Scientist: The target is DUF724 domain-containing protein 3-like, from Mercurialis annua.

Target sequence: MKFKAGDKVEVCCKQNGYVGSYYEATVVEPLDQDHSYSVRYKYSVEENTSLTEIVPADEVRPPPPPAPGMSPKISGFLRYKAVDAFDGVGWWVGQITRKKGSSQYDVYLTTIGLELTLQSSQLRPHLDWDHNESKWDSRVYR

Starting minibinder: SPSEQVAARVEIVQKSNSLPVVLAGLSVIRLFRKAEKISEEEYQSNKQILKDKQKEILEQQKAQQ

Predicted structure:
Amino acid sequence: MKFKAGDKVEVCCKQNGYVGSYYEATVVEPLDQDHSYSVRYKYSVEENTSLTEIVPADEVRPPPPPAPGMSPKISGFLRYKAVDAFDGVGWWVGQITRKKGSSQYDVYLTTIGLELTLQSSQLRPHLDWDHNESKWDSRVYR
Amino acid sequence: SPSEQVAARVEIVQKSNSLPVVLAGLSVIRLFRKAEKISEEEYQSNKQILKDKQKEILEQQKAQQ
């Protein structure tokens, strides 16, 4: 898949200990015949700081859809194999361990090894991007 | 211990020159603070380390074009 300037993307962290984390960014420009991209991250450690970096194309993915090819759902997040949890900066893969209320879940963040209570507004279904086929994995349910 | 886990991860960030790794470090300390596993003082101390590392990387980028 090729991205162009202005496209919203996510950068997938490949660092050991940080795999399964995703960072929202915007493509500034494609480089090296789309083998890499200059991206601007949406967030930074300190506000008012522009973070731009050149990243390999295999670390860049499109923003995930709500749920690929499925009917609208009114059931909770417990039905998903995995979720991503947003902390205000990045998304981290985890698993729902328990529903605590109408909008609260206990989530175990696998890569971090931390369990905490999060609001449903901080969660999304976890989807894997296949770079070779340029498509989302549709196997999202338990 | 949670404080040791955070310190180890921030140390990995300090050895990196990658902005996603810095953002990942910020995510980790935010999550540990939200889970109340580290104190506000520990959070702010580690955040300052991340701010300094972000500045270092940005300055290196400007020097290299």
């Amino acid at each position: 898949m090729k991205f162009k300037a202005g496209d919203k993307v996510e950068v997938c962290c490949k660092q050991n200990g940080y795999v399964g984390s995703y960072y929202e960014a915007t493509v500034v420009e494609p480089l090296d015949q789309d083998h890499s991209y200059s991206v601007r991250y949406k967030y930074s450690v300190e506000e008012n700081t522009s973070l731009t970096e050149i990243v390999p194309a295999d670390e860049v993915r499109p923003p995930p859809p709500p749920a690929p090819g499925m009917s609208p759902k009114i059931s909770g997040f417990l039905r998903y194999k995995a979720v991503d949890a947003f902390d205000g900066v990045g998304w981290w893969v985890g698993q729902i361990t328990r529903k605590k209320g109408s909008s609260q879940y206990d989530v175990y963040l696998t890569t971090i090894g931390l369990e905490l209570t999060l609001q449903s507004s901080q969660l999304r279904p976890h989807l894997d991007w296949d770079h070779n086929e340029s498509k989302w994995d549709s196997r999202v349910y338990r | 211990s949670p404080s040791e886990q955070v310190a180890a991860r921030v140390e990995i960030v300090q050895k990196s020159n990658s902005l996603p790794v810095v953002l990942a470090g910020l995510s980790v300390i935010r999550l540990f603070r939200k889970a109340e596993k580290i104190s506000e003082e520990e959070y702010q101390s580690n955040k300052q380390i991340l701010k300094d590392k972000q500045k270092e990387i940005l300055e290196q980028q400007k020097a290299q074009q």

All complexes here are models, and the binding outcomes drawn from them are predictions, not measurements.

The first variant changes K to F at position 34, where the binder's lysine lies against target L116 and L118. What happens?

Colleague: The change is predicted to be neutral, so the starting design remains the incumbent. Phenylalanine meets the same leucines, suggesting that lysine's hydrocarbon stem already serves this patch adequately.

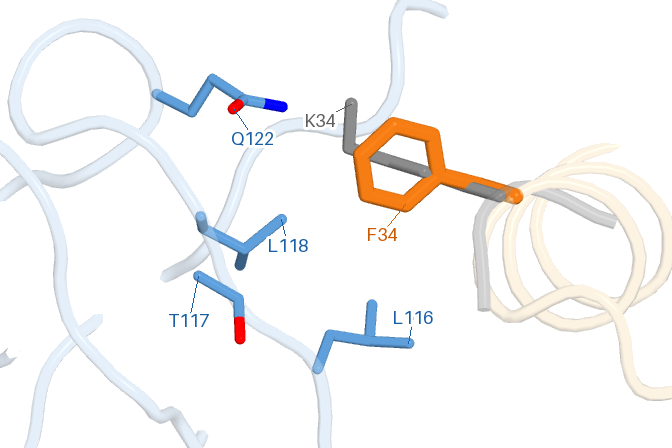
K to F at position 34 near target L116, L118 and Q122, with the old side chain gray, the new one orange and target residues blue. In every panel, a dashed line is a polar contact in that particular model; the description keeps to bonds found in a majority of the models.

Scientist: What about A to V at position 24 with R to S at position 30? In the binder's second helix, A24 touches target Y18 and W92, while R30 forms a salt bridge and a hydrogen bond with target D87.

Colleague: The pair is predicted to diminish binding and is dropped. Valine adds target Y23, but serine hardly reaches D87. Losing the charge pairing is a plausible cause, though neither change is tested alone.

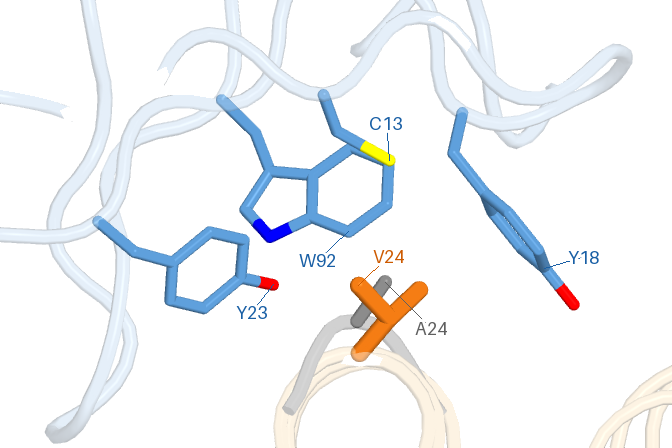
A to V at position 24, with target C13, Y18, Y23 and W92.

Scientist: Suppose that arginine changes R to W at position 30, alongside L to Y at position 58, a third-helix leucine touching target L51?

Colleague: This variant is predicted to bind far more weakly. Tryptophan rests against target D87 without complementing its charge, and tyrosine finds no lasting partner. Either loss could contribute.

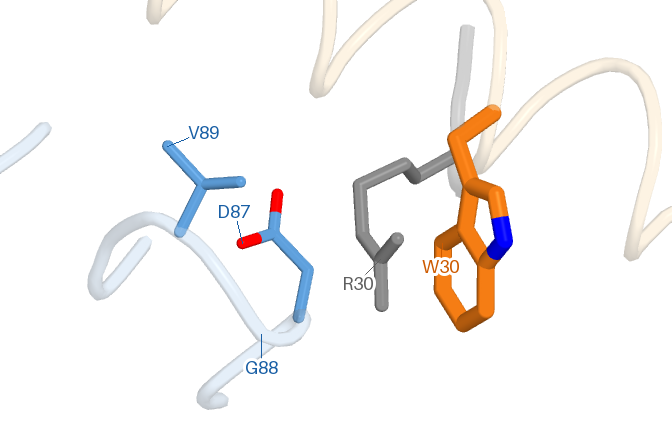
R to W at position 30, with target D87, G88 and V89.

Scientist: Next come L to F at position 19 and L to I at position 31. Binder L19 contacts target Y41, L51 and E53, and binder L31 contacts target D87, W92 and L109.

Colleague: Together they are predicted to boost binding, making this the incumbent. F19 adds target T52 and keeps its backbone hydrogen bond to E53, while I31 adds target I112 and L116. The second helix may fit more snugly toward both ends, but the credit cannot be divided.

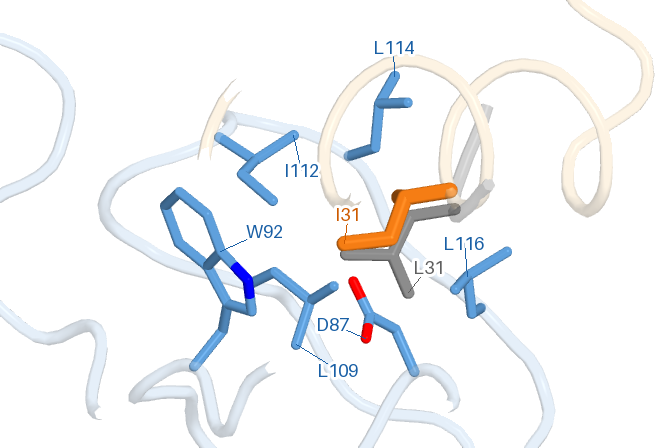
L to I at position 31, with target D87, W92, L109, I112 and L116.

Scientist: On that background, what does Q to R at position 54 do? The glutamine sits against target V45 and L51 and hydrogen-bonds to the V45 backbone.

Colleague: It is predicted to be severely damaging. Arginine holds no steady contact with the target. Its longer, charged side chain probably cannot reproduce the amide's fit against the backbone.

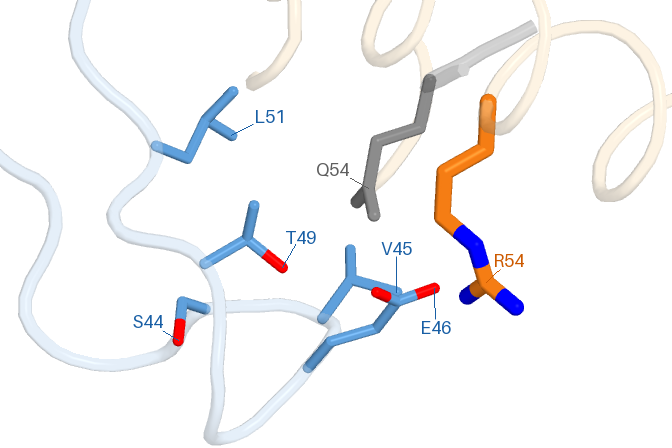
Q to R at position 54, with target V45, E46 and L51.

Scientist: And L to R at position 23? That leucine nestles among target Y23, Y41, S44 and V89.

Colleague: Binding is predicted to diminish sharply. Arginine forms a salt bridge with target E53 and a hydrogen bond to the target S50 backbone, but the binder shifts, and its F19 loses target Y41, L51 and T52. The new polar bonds apparently cannot repay the disrupted hydrophobic packing.

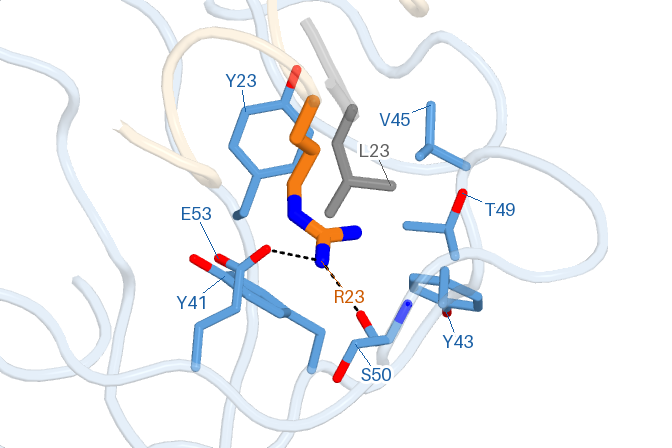
L to R at position 23, with target Y23, Y41, S50 and E53.

Scientist: What if the same leucine changes L to M at position 23, with K to W at position 37, a loop residue touching target L114?

Colleague: The combination is predicted to be strongly deleterious. Methionine keeps target Y23 and gains Y43 but loses Y41, S44 and V89, while tryptophan stays on target L114. Leucine's branched shape may matter as well as its hydrophobicity, although the tryptophan could share the blame.

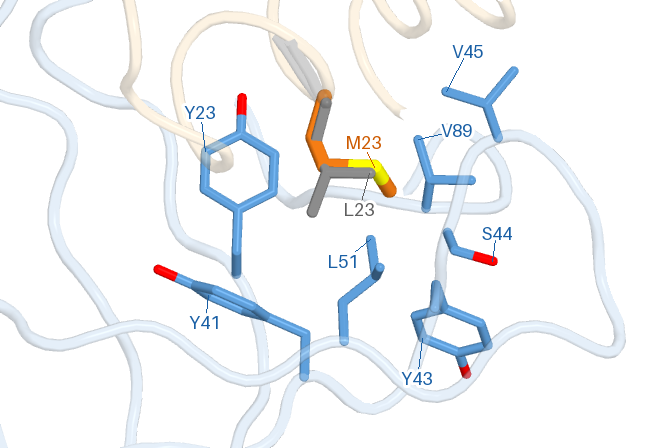
L to M at position 23, with target Y23, Y41, Y43, S44 and V89.

Scientist: Take K to Q at position 34 with L to Y at position 50. The lysine borders target L116 and L118, and the leucine meets target V45.

Colleague: These are predicted to be tolerated without gain, so the incumbent stands. Glutamine retains only target L116, and tyrosine still reaches V45. Both sites seem to allow some variety.

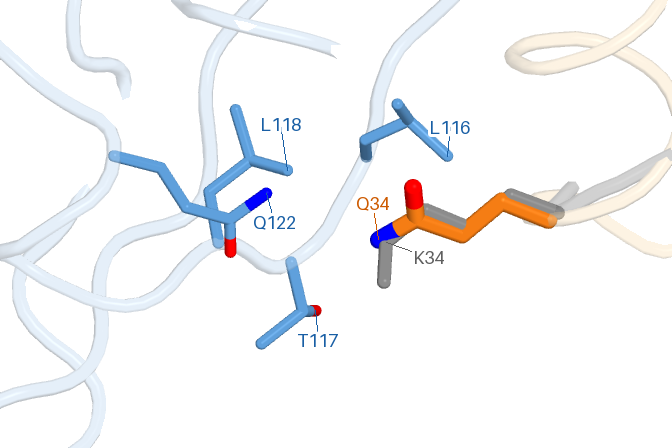
K to Q at position 34, with target L116, T117, L118 and Q122.

Scientist: How about K to R at position 34, keeping the charge beside those target leucines?

Colleague: The predicted effect is neutral, and lysine stays. Arginine hydrogen-bonds to target Q122 and the T117 backbone while giving up L118. Such bonds may add little when water can satisfy the same groups.

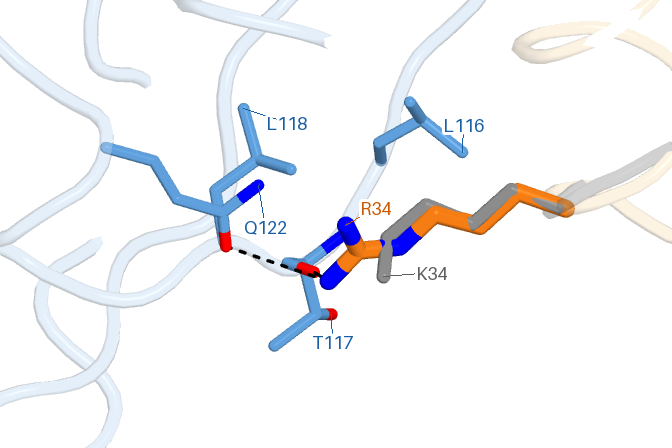
K to R at position 34, with target L116, T117, L118 and Q122.

Scientist: Another variant combines K to M at position 37, beside target L114, with Q to F at position 54, where glutamine bonds to the target V45 backbone. How does it fare?

Colleague: It is predicted to bind much more weakly. Methionine keeps target L114. Phenylalanine touches target V45, E46, T49 and L51, but its ring cannot supply the hydrogen bond. Arginine here also loses that bond, which points to its importance, though this pair does not isolate the cause.

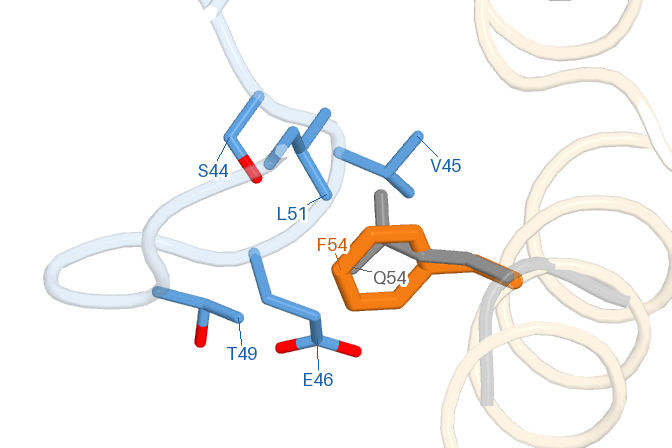
Q to F at position 54, with target V45, E46, T49 and L51.

Scientist: What follows from L to A at position 58 alone, where leucine leans on target L51?

Colleague: That is predicted to be deleterious. Alanine makes no stable target contact, and binder Q61 loses its hydrogen bond to the target T52 backbone. Leucine likely helps seat this end of the third helix.

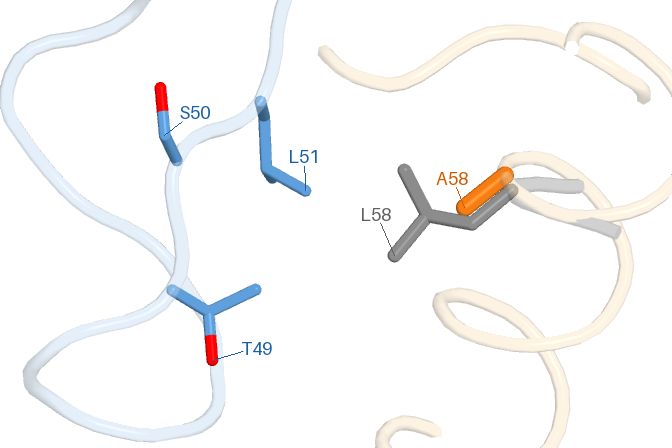
L to A at position 58, with target T49, S50 and L51.

Scientist: And V to M at position 22, where valine only grazes target V45?

Colleague: Methionine is predicted to be neutral and is not kept. It settles against V45, but perhaps ordering a flexible side chain offsets the extra contact.

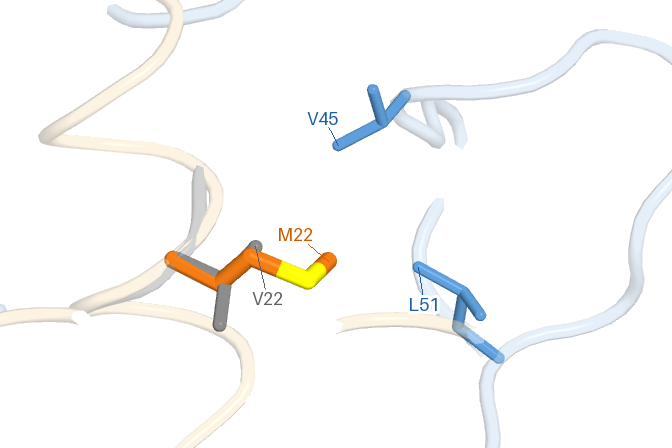
V to M at position 22, with target V45 and L51.

Scientist: Binder K51 lies along target V45 and E46. What about K to A at position 51?

Colleague: The change is predicted to be tolerated, leaving the incumbent in place. Alanine loses target V45 but still touches E46. The lysine has no modeled salt bridge to that glutamate, which may explain why its charge is dispensable.

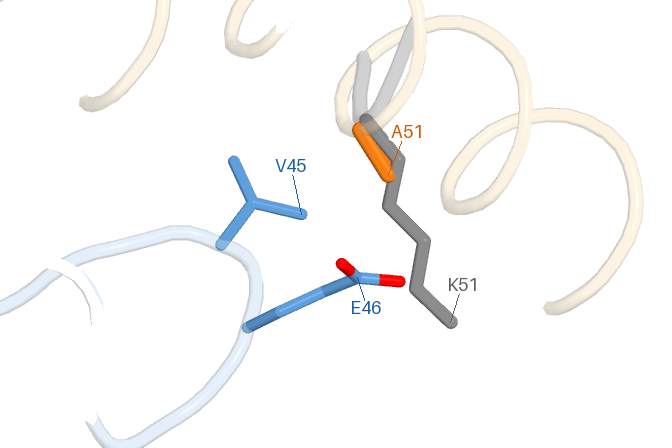
K to A at position 51, with target V45 and E46.

Scientist: Consider F to L at position 19 with L to F at position 26. Binder F19 touches target Y41, L51, T52 and E53, and binder L26 meets target V45 and V89.

Colleague: The pair is predicted to be highly damaging. Position 19 retains only target E53, and position 26 loses target V89. Since the starting design accommodates L19, a poorly fitting ring at 26 is a reasonable suspect, but the effects are not separated.

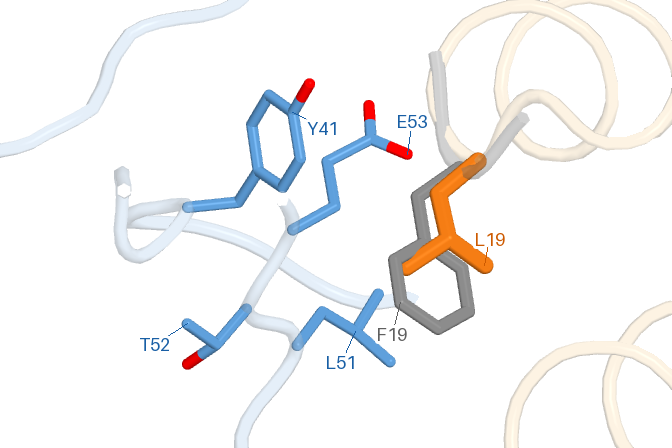
F to L at position 19, with target Y41, L51, T52 and E53.

Scientist: What about P to V at position 20? This proline, near the start of the second helix, contacts target V11, Y23 and Y41.

Colleague: The variant is predicted to bind more tightly and becomes the incumbent. Valine keeps those partners, adds target C13 and hydrogen-bonds through its backbone to target E53. Binder S18 also gains a bond to that glutamate. Proline lacks a backbone NH, so valine probably helps by supplying that donor while staying hydrophobic.

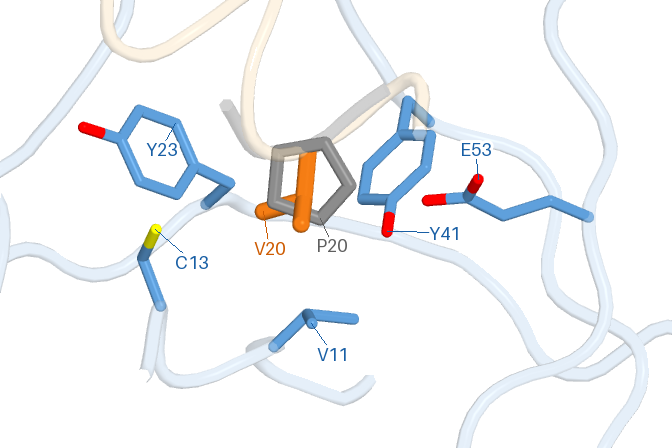
P to V at position 20, with target V11, C13, Y23, Y41 and E53.

Scientist: With that in place, what does F to V at position 19 do, where the ring lies against target Y41, L51, T52 and E53?

Colleague: It is predicted to be neutral, so phenylalanine remains. Valine loses target T52 but preserves the other partners and the backbone bond to E53. An aromatic ring seems unnecessary in this setting.

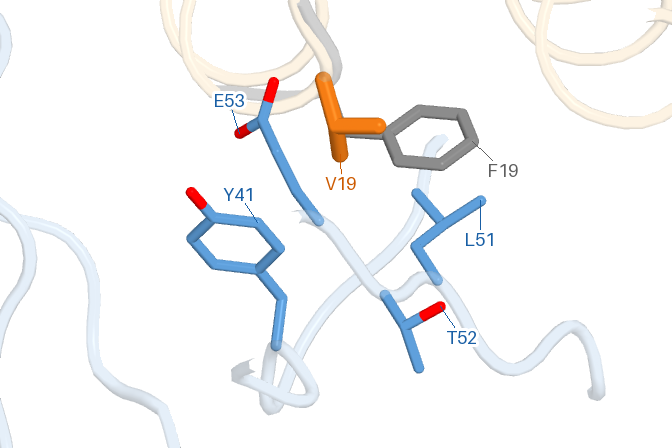
F to V at position 19, with target Y41, L51, T52 and E53.

Scientist: Which design comes out best overall?

Colleague: The one carrying L to F at position 19, P to V at position 20 and L to I at position 31. It is predicted to bind far more tightly than the start, with a confidently modeled interface.

Final sequence: SPSEQVAARVEIVQKSNSFVVVLAGLSVIRIFRKAEKISEEEYQSNKQILKDKQKEILEQQKAQQ

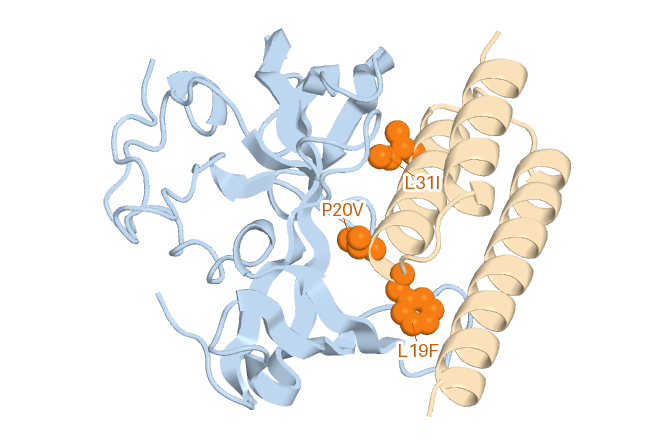
The whole final complex, with the target pale blue, the binder pale orange and side chains that differ from the start as orange spheres.

Scientist: So what does this target want from a binder?

Colleague: The predictions favor a second helix with a closely fitting hydrophobic face. That means phenylalanine or valine at 19, valine at 20 and leucine at 23 around target Y41, leucine at 26 against target V45 and V89, and isoleucine at 31 by target W92 and L109. The preferences at 26 and 31 rest on paired changes. On the third helix, they favor leucine at 58 against target L51.

They also favor well-placed polar groups: backbone donors at 19 and 20 for target E53, arginine at 30 for target D87, and glutamine at 54 for the target V45 backbone. Binder positions 22, 34, 50 and 51 appear permissive. The models argue against proline at 20, arginine at 23, trimming 58 to alanine, and giving up the polar bonds at 30 or 54 in exchange for bulk.